Redesigning a nanobody against a DUF4326 domain

The target, a DUF4326 domain-containing protein from a Caulobacteraceae bacterium: MHDKTTVVHNKKTPYEIYIGRPSKWGNPFKVGIHGKRGECIELYRDWIHQPKQKELFDAAQKELKGKVLGCWCSPNPCHGDVLKEIVDSL

The starting binder, a nanobody of 122 residues: QVQLVESGGGSVQPGGSLRLSCVVSGYISDIIEVGWFRQVPGKGLEWVSGILWFNRRTYYADSVKGRFTISQDNAKNTVYLQMNSLKPEDTAMYYCAADSHEELGEDGYYYWGKGTQVTVSS

Predicted structure:
């Protein structure tokens, strides 16, 4: 078992990498404009898997593997779950 | 960076139609969304419509659904707003705006055009 990538609430748990806005990891899709939370997460998933986002996708696998990721959303579903999937897809 | 140039504004009678254009140039690969906003004198800025660059998915404010259609022509890097069944309350300065991945601020709309006037009156 290798080190597990996890998502925590940035105000409740120490973290190593902040993944919210305005960092490069932030979800550009907005609840209320582009849909509900689940829809915005799916937009993020579709977007980051586009060929044009290959550099960001590769960076996630390189920089986030085994890290504790901080965001505002945990334990609610969020784009951090997508980032974990990208890391785990190796 | 990104530049946005609007055109197509003008005067029209109620029930008429206009098509606005927004030509997008610069670093367009970073664009997340191109959208339209409008401002009526004495009111704040109102979001009207947006189109996502990567998948062309479209979104509309309730006040314009069924009357306005946003679209994108990839070959011309141009976003259109077809405005049908225009009403006097649609009179406003219309602005094209863009949100990019490089600027993920709280509002997300970093780039703005100069605006084009739409006037709907008898």
């Amino acid at each position: 078992m290798h080190d597990k990538t996890t998502v925590v609430h940035n105000k409740k748990t120490p973290y190593e990498i902040y993944i919210g806005r305005p960092s490069k990891w932030g979800n550009p899709f907005k609840v209320g404009i582009h849909g509900k939370r689940g829809e915005c997460i799916e937009l993020y998933r579709d977007w980051i898997h586009q060929p044009k986002q290959k550099e960001l996708f590769d960076a996630a696998q390189k920089e986030l593997k085994g890290k504790v990721l901080g965001c505002w959303c945990s334990p609610n579903p969020c784009h951090g779950d997508v980032l974990k999937e990208i890391v785990d897809s190796l | 960076q990104v530049q946005l140039v609007e055109s197509g504004g003008g005067s029209v009678q109620p029930g008429g139609s206009l098509r606005l254009s927004c030509v997008v140039s610069g670093y367009i690969s970073d664009i997340i969304e191109v959208g339209w906003f409008r401002q009526v004198p004495g009111k704040g800025l109102e979001w009207v419509s947006g189109i996502l660059w990567f998948n062309r998915r479209t979104y509309y404010a309730d006040s314009v659904k069924g009357r306005f259609t946003i679209s994108q022509d990839n070959a011309k890097n141009t976003v259109y707003l077809q405005m049908n069944s225009l009403k006097p309350e649609d009179t406003a300065m219309y602005y094209c705006a863009a949100d990019s991945h490089e600027e993920l601020g709280e509002d997300g709309y970093y780039y703005w055009g100069k605006g084009t006037q739409v006037t709907v009156s008898s």

Numbering is sequential along each chain, not by an antibody scheme. The site combines target loop residues, including Arg21, Lys24, Pro28, Phe29, Lys30 and His34, with helical Leu43, Asp46 and Trp47. The binder meets it mainly through three loops, CDR1, CDR2 and CDR3. All structures and effects here come from computation, not experiment.

The first step tests Glu103Ile in CDR3. Predicted verdict: neutral. Neither side chain touches the target steadily, and although binder Leu104 loses contact with target Gly26, the starting design remains the running best.

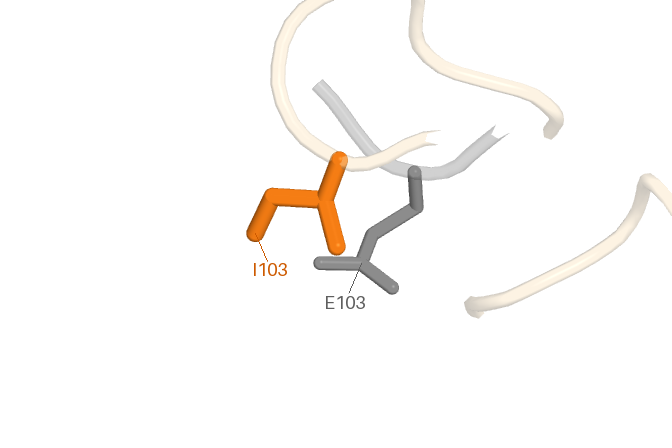
Glu103Ile has no target residue near enough to draw; close-ups show old side chains gray, new ones orange and target residues blue. In every panel, a dashed line is a polar contact in that particular model; the text goes by what most predictions agree on, which may be fewer bonds.

The Gly108Glu variant seems, in the model, to bind less strongly than the running best. This CDR3 glycine only grazes target Lys30. Glutamate might pair with lysine, yet no reliable pose emerges, perhaps because the loop needs glycine's flexibility.

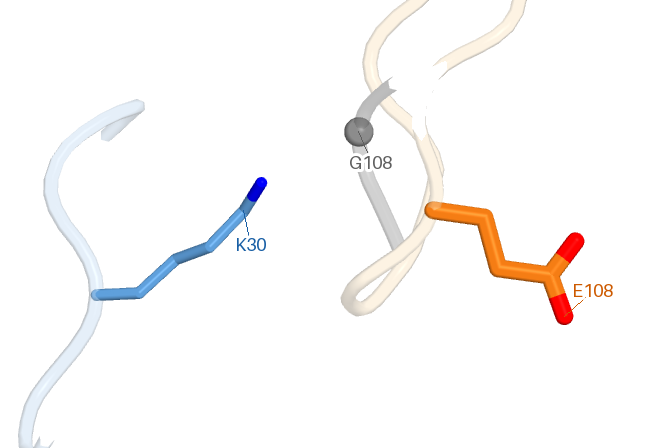
Gly108Glu with target Lys30.

After Arg57Gln in CDR2, the binder is predicted to hold on more loosely. The arginine merely brushes target Leu43, which does little to explain why the variant cannot be placed with confidence.

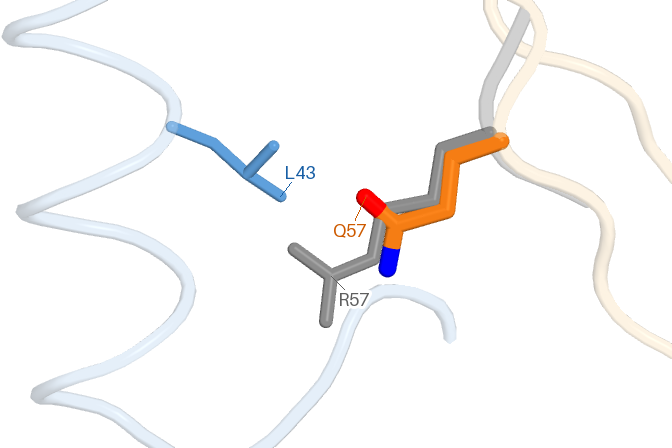
Arg57Gln with target Leu43.

Together, Glu33Ser in CDR1 and Asp107Arg in CDR3 likely disfavor complex formation. Binder Glu33 hydrogen-bonds to and packs against target His34, while binder Asp107 scarcely reaches target Lys30. The new pose is uncertain, and the two effects cannot be separated.

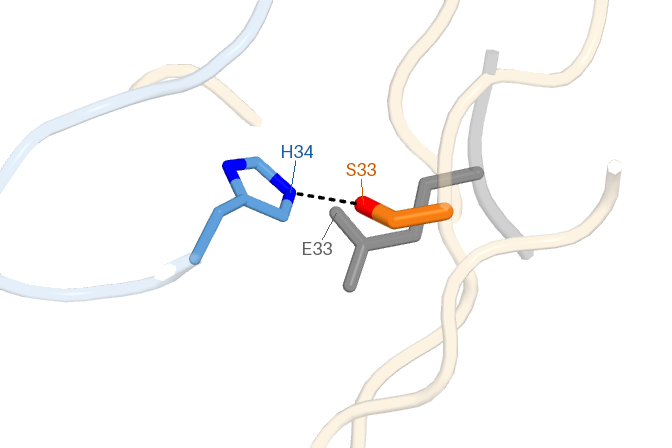
Glu33Ser with target His34.

With Glu33Tyr alone, the binder is expected to bind less strongly. Tyrosine can also hydrogen-bond, but it is bulky and uncharged, and no dependable arrangement against target His34 is found.

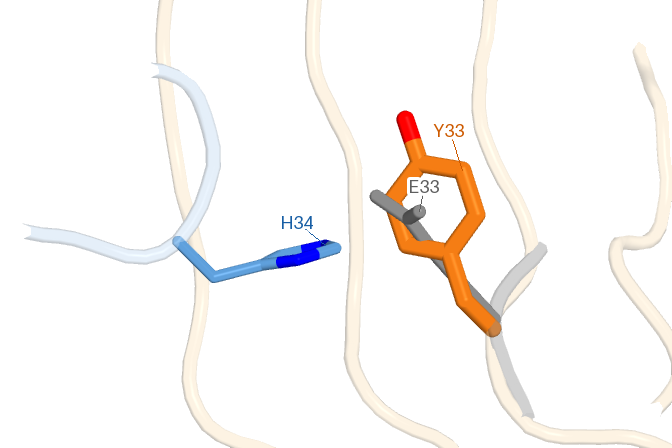
Glu33Tyr, overlaid on the earlier pose, with target His34.

The next step tests Glu33Thr. Predicted verdict: a loss, again without a clear pose. Small and large replacements both fare worse, suggesting that glutamate's reach and charge suit target His34.

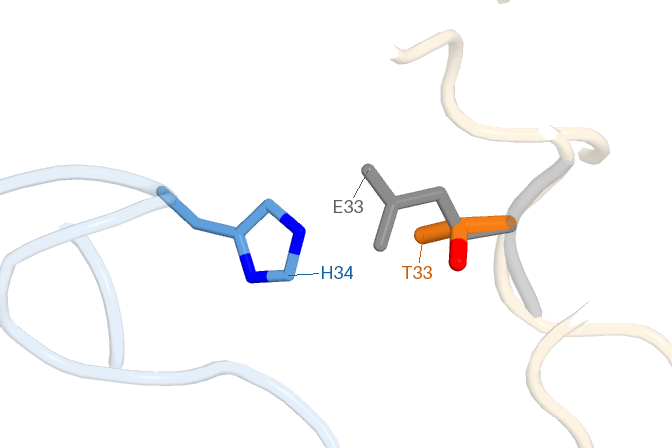
Glu33Thr, overlaid on the earlier pose, with target His34.

The Phe54Leu variant appears to bind the modelled target less strongly. In CDR2, the phenylalanine lies against target Phe29, Asp46, Trp47 and Gln50. Leucine leaves the pose in doubt, so hydrophobicity without a flat ring may be insufficient.

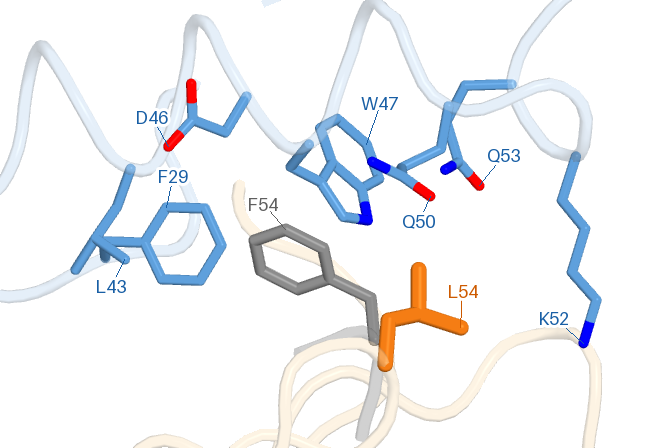
Phe54Leu, overlaid on the earlier pose, with target residues including Phe29, Asp46, Trp47 and Gln50.

After Glu103Ile and Asp107Ala together, the computed hold is tighter, and the pair becomes the running best. Neither new side chain makes steady contact, but binder His101 now packs against target Lys24. Since Glu103Ile alone is neutral, the gain probably needs the alanine, by itself or in combination.

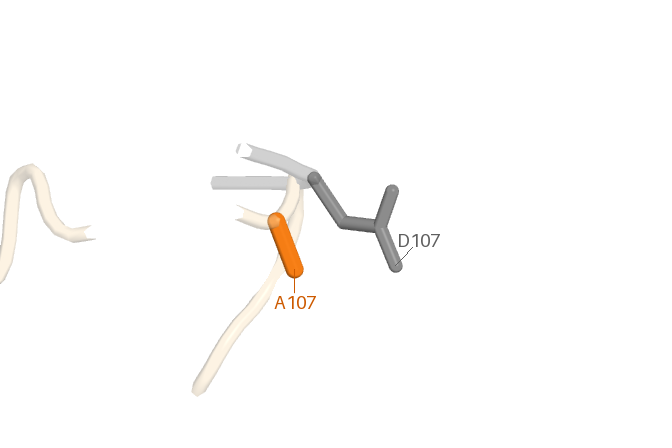
Asp107Ala, with no target residue near enough to draw.

Combining Ile32Met, Tyr59Ser and Asp99Arg, one in each loop, likely disfavors the complex. Beforehand, binder Ile32 rests on target Pro28, Phe29 and Trp47, binder Tyr59 on target His34, and binder Asp99 forms salt bridges with target Arg21 and Lys30. Arginine could be repelled there, but with three changes and no trustworthy pose, the cause stays open.

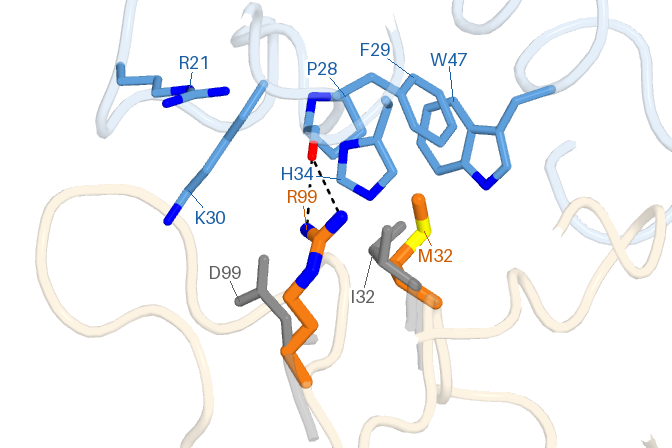
Ile32Met and Asp99Arg with target Arg21, Pro28, Phe29, Lys30, His34 and Trp47.

If the binder receives Asp99Phe, it is expected to bind more strongly, and this change is kept. The salt bridges give way to a ring against target Pro28, and the pose shifts. Binder Leu52 leaves target His34, binder Leu104 leaves target Pro28, and binder Gly105 loses its backbone hydrogen bond to target Arg21. Exposed salt bridges often contribute little because water competes for the charges, so nonpolar packing may be worth more, though the shift complicates that reading.

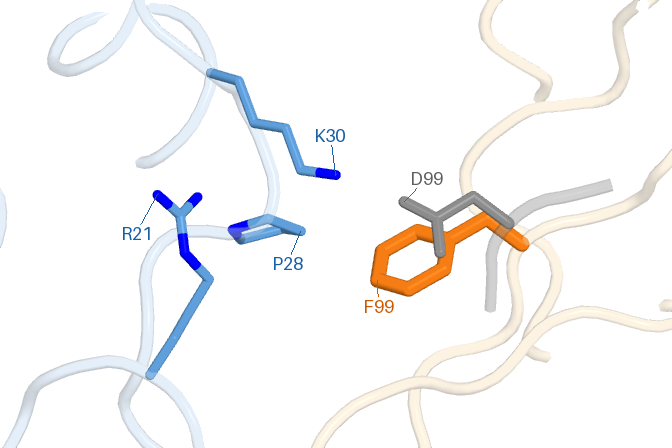
Asp99Phe with target Arg21, Pro28 and Lys30.

The following step tests Phe54Trp. Predicted verdict: a loss. Tryptophan keeps phenylalanine's partners, reaches target Leu43 and hydrogen-bonds to target Asp46. These additions do not explain the result; the larger ring may simply fit less comfortably.

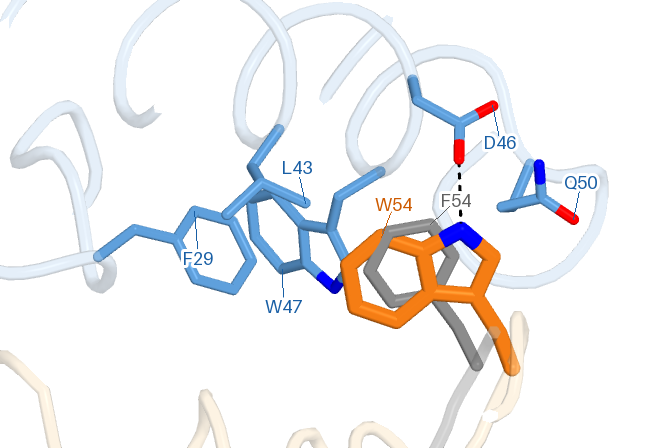
Phe54Trp with target Phe29, Leu43, Asp46, Trp47 and Gln50.

The His101Trp variant seems, by prediction, to bind more strongly, and becomes the running best. In CDR3, histidine hydrogen-bonds to the backbone of target Lys24 and packs against that residue and target Trp47. Tryptophan preserves all this and extends to target Arg21, Gly26 and Pro28, plausibly because it offers a broader face while retaining a ring NH donor. Elsewhere, binder Phe54 reaches target Leu43, binder Ile103 meets target Lys24, and binder Ala107 forms a backbone-to-backbone hydrogen bond with target Pro22.

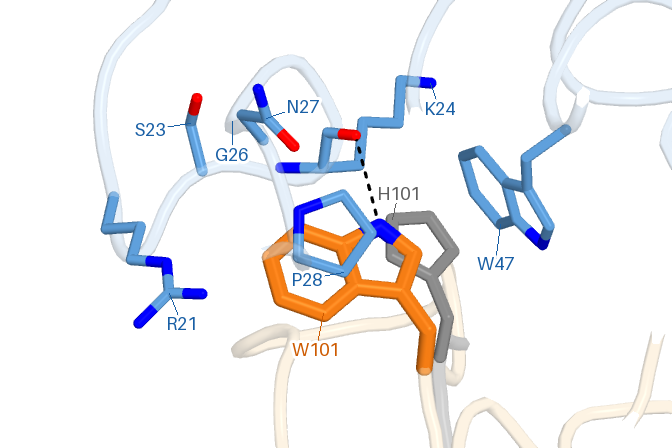
His101Trp with target residues including Arg21, Lys24, Gly26, Pro28 and Trp47.

After Ile31Phe in CDR1, the modelled hold is about as tight as that of the running best. Neither residue engages the target steadily, and isoleucine stays.

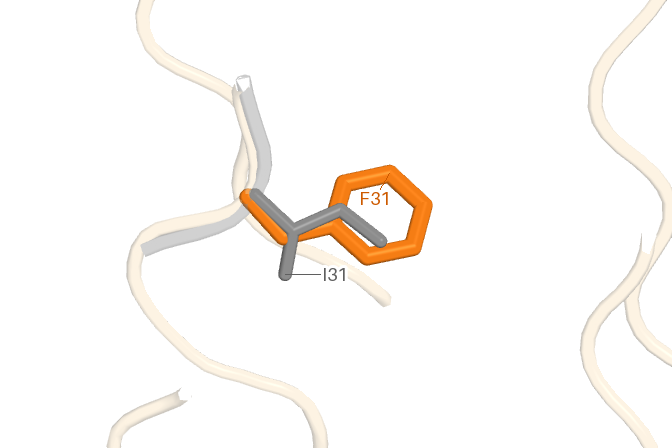
Ile31Phe, with no target residue near enough to draw.

Gly105Thr in CDR3 likely disfavors complex formation. Neither residue has a steady partner, but the bond between binder Ala107 and target Pro22 disappears. Threonine restricts the backbone more than glycine does and may reshape the loop.

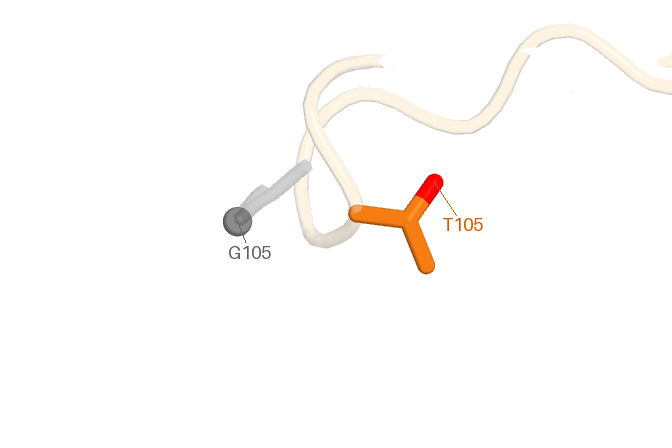
Gly105Thr, with no target residue near enough to draw.

With Val34Ile in CDR1, Trp53Gly in CDR2 and Leu104Ile in CDR3, the binder is expected to bind more strongly, and all three are carried forward. None of these positions contacts the target steadily before or after, but binder Asp30 gains a hydrogen bond to target Gln53. The benefit is presumably indirect and cannot be assigned to one change.

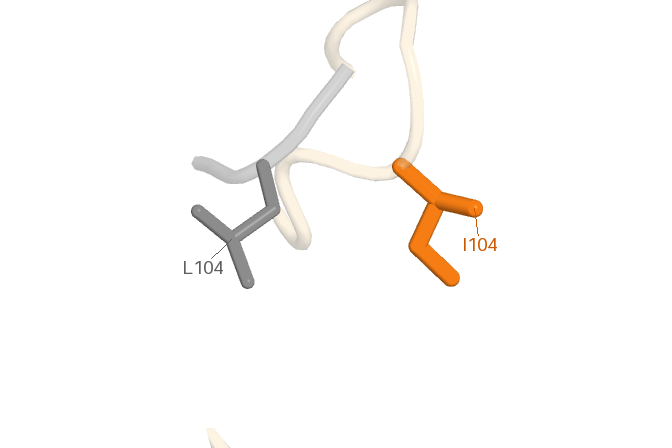
Leu104Ile, with the old binder overlaid on the new pose and no target residue near enough to draw.

Another step tests Ala107Leu. Predicted verdict: a large loss. Leucine packs against target Ser23 and Lys24, but the backbone bond to target Pro22 goes. Binder Glu106 also loses touch with that proline, and binder Asp30 with target Gln53. The extra bulk may push the loop out of position.

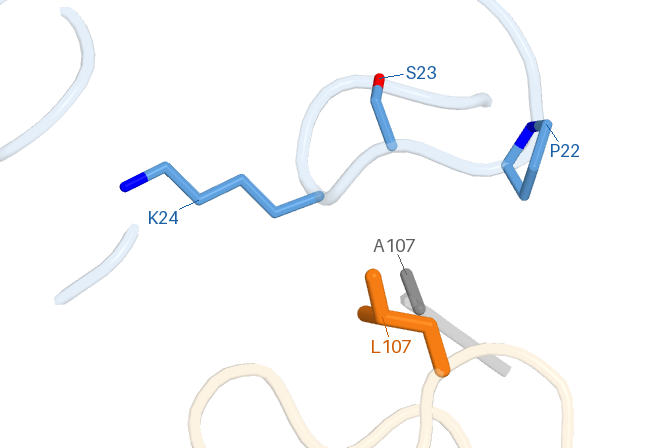
Ala107Leu with target Pro22, Ser23 and Lys24.

The Phe54Asn variant appears, in the model, to bind far less strongly, and has no convincing pose. A small polar amide presumably cannot replace the ring's packing against target Phe29, Leu43, Asp46, Trp47 and Gln50.

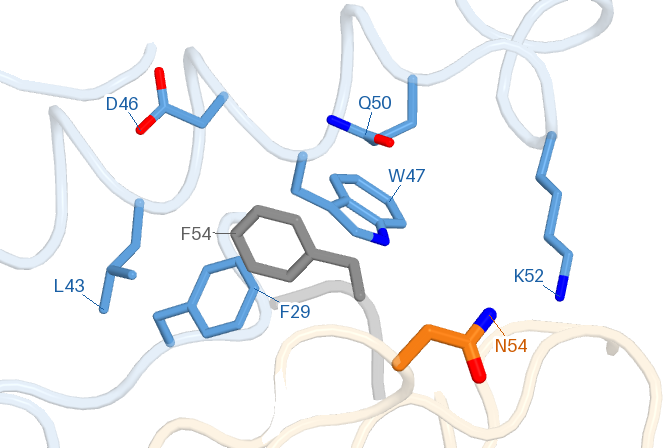
Phe54Asn, overlaid on the earlier pose, with target residues including Phe29, Leu43 and Trp47.

After Tyr59Phe, Phe99Trp and Ala107Met, the predicted hold is far looser. Binder position 59 still rests on target His34, while position 99 trades what is now a faint touch on target Pro28 for packing on target Lys30. Methionine contacts target Pro22 without alanine's backbone bond. Binder Trp101 gains packing on target Lys24 but loses its hydrogen bond there, binder Ile32 leaves target Phe29, and binder Asp30 releases target Gln53. Bulk at 107 is a suspect, given the leucine result, but is not isolated here.

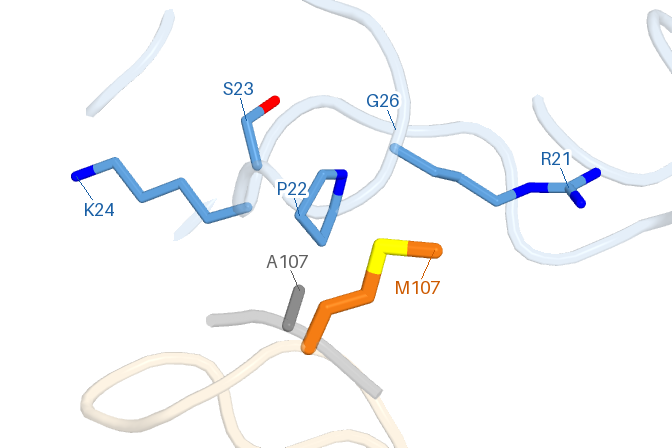
Ala107Met with target Arg21, Pro22, Ser23, Lys24 and Gly26.

The best design overall carries Val34Ile, Trp53Gly, Asp99Phe, His101Trp, Glu103Ile, Leu104Ile and Asp107Ala. It is predicted to bind far better than the start, with moderate confidence in the modelled interface.

Its sequence is: QVQLVESGGGSVQPGGSLRLSCVVSGYISDIIEIGWFRQVPGKGLEWVSGILGFNRRTYYADSVKGRFTISQDNAKNTVYLQMNSLKPEDTAMYYCAAFSWEIIGEAGYYYWGKGTQVTVSS

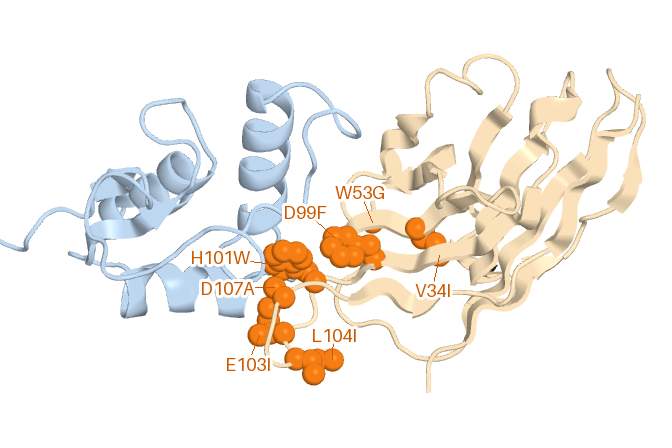
The final complex, with the target pale blue, the binder pale orange and changed side chains as orange spheres.

For this target, the predictions favor a nonpolar center around target Pro28, Phe29, Leu43 and Trp47, covered by binder Ile32, Leu52, Phe54 and Trp101. Position 54 prefers phenylalanine to every alternative tried, 101 benefits from a broad ring that donates a hydrogen bond, and 99 does better with phenylalanine than aspartate.

Around that center, they favor glutamate at binder position 33, sharing target His34 with binder Tyr59, and a small alanine at 107, whose backbone bonds to target Pro22. Hydrogen bonds from binder Asp30 to target Gln53 and from binder Tyr110 to target Lys30 line the rim, though neither residue is varied. The changes to avoid are added bulk at 107, resizing the side chain at 54, and replacing binder Glu33, Arg57, Gly105 or Gly108 as tried here.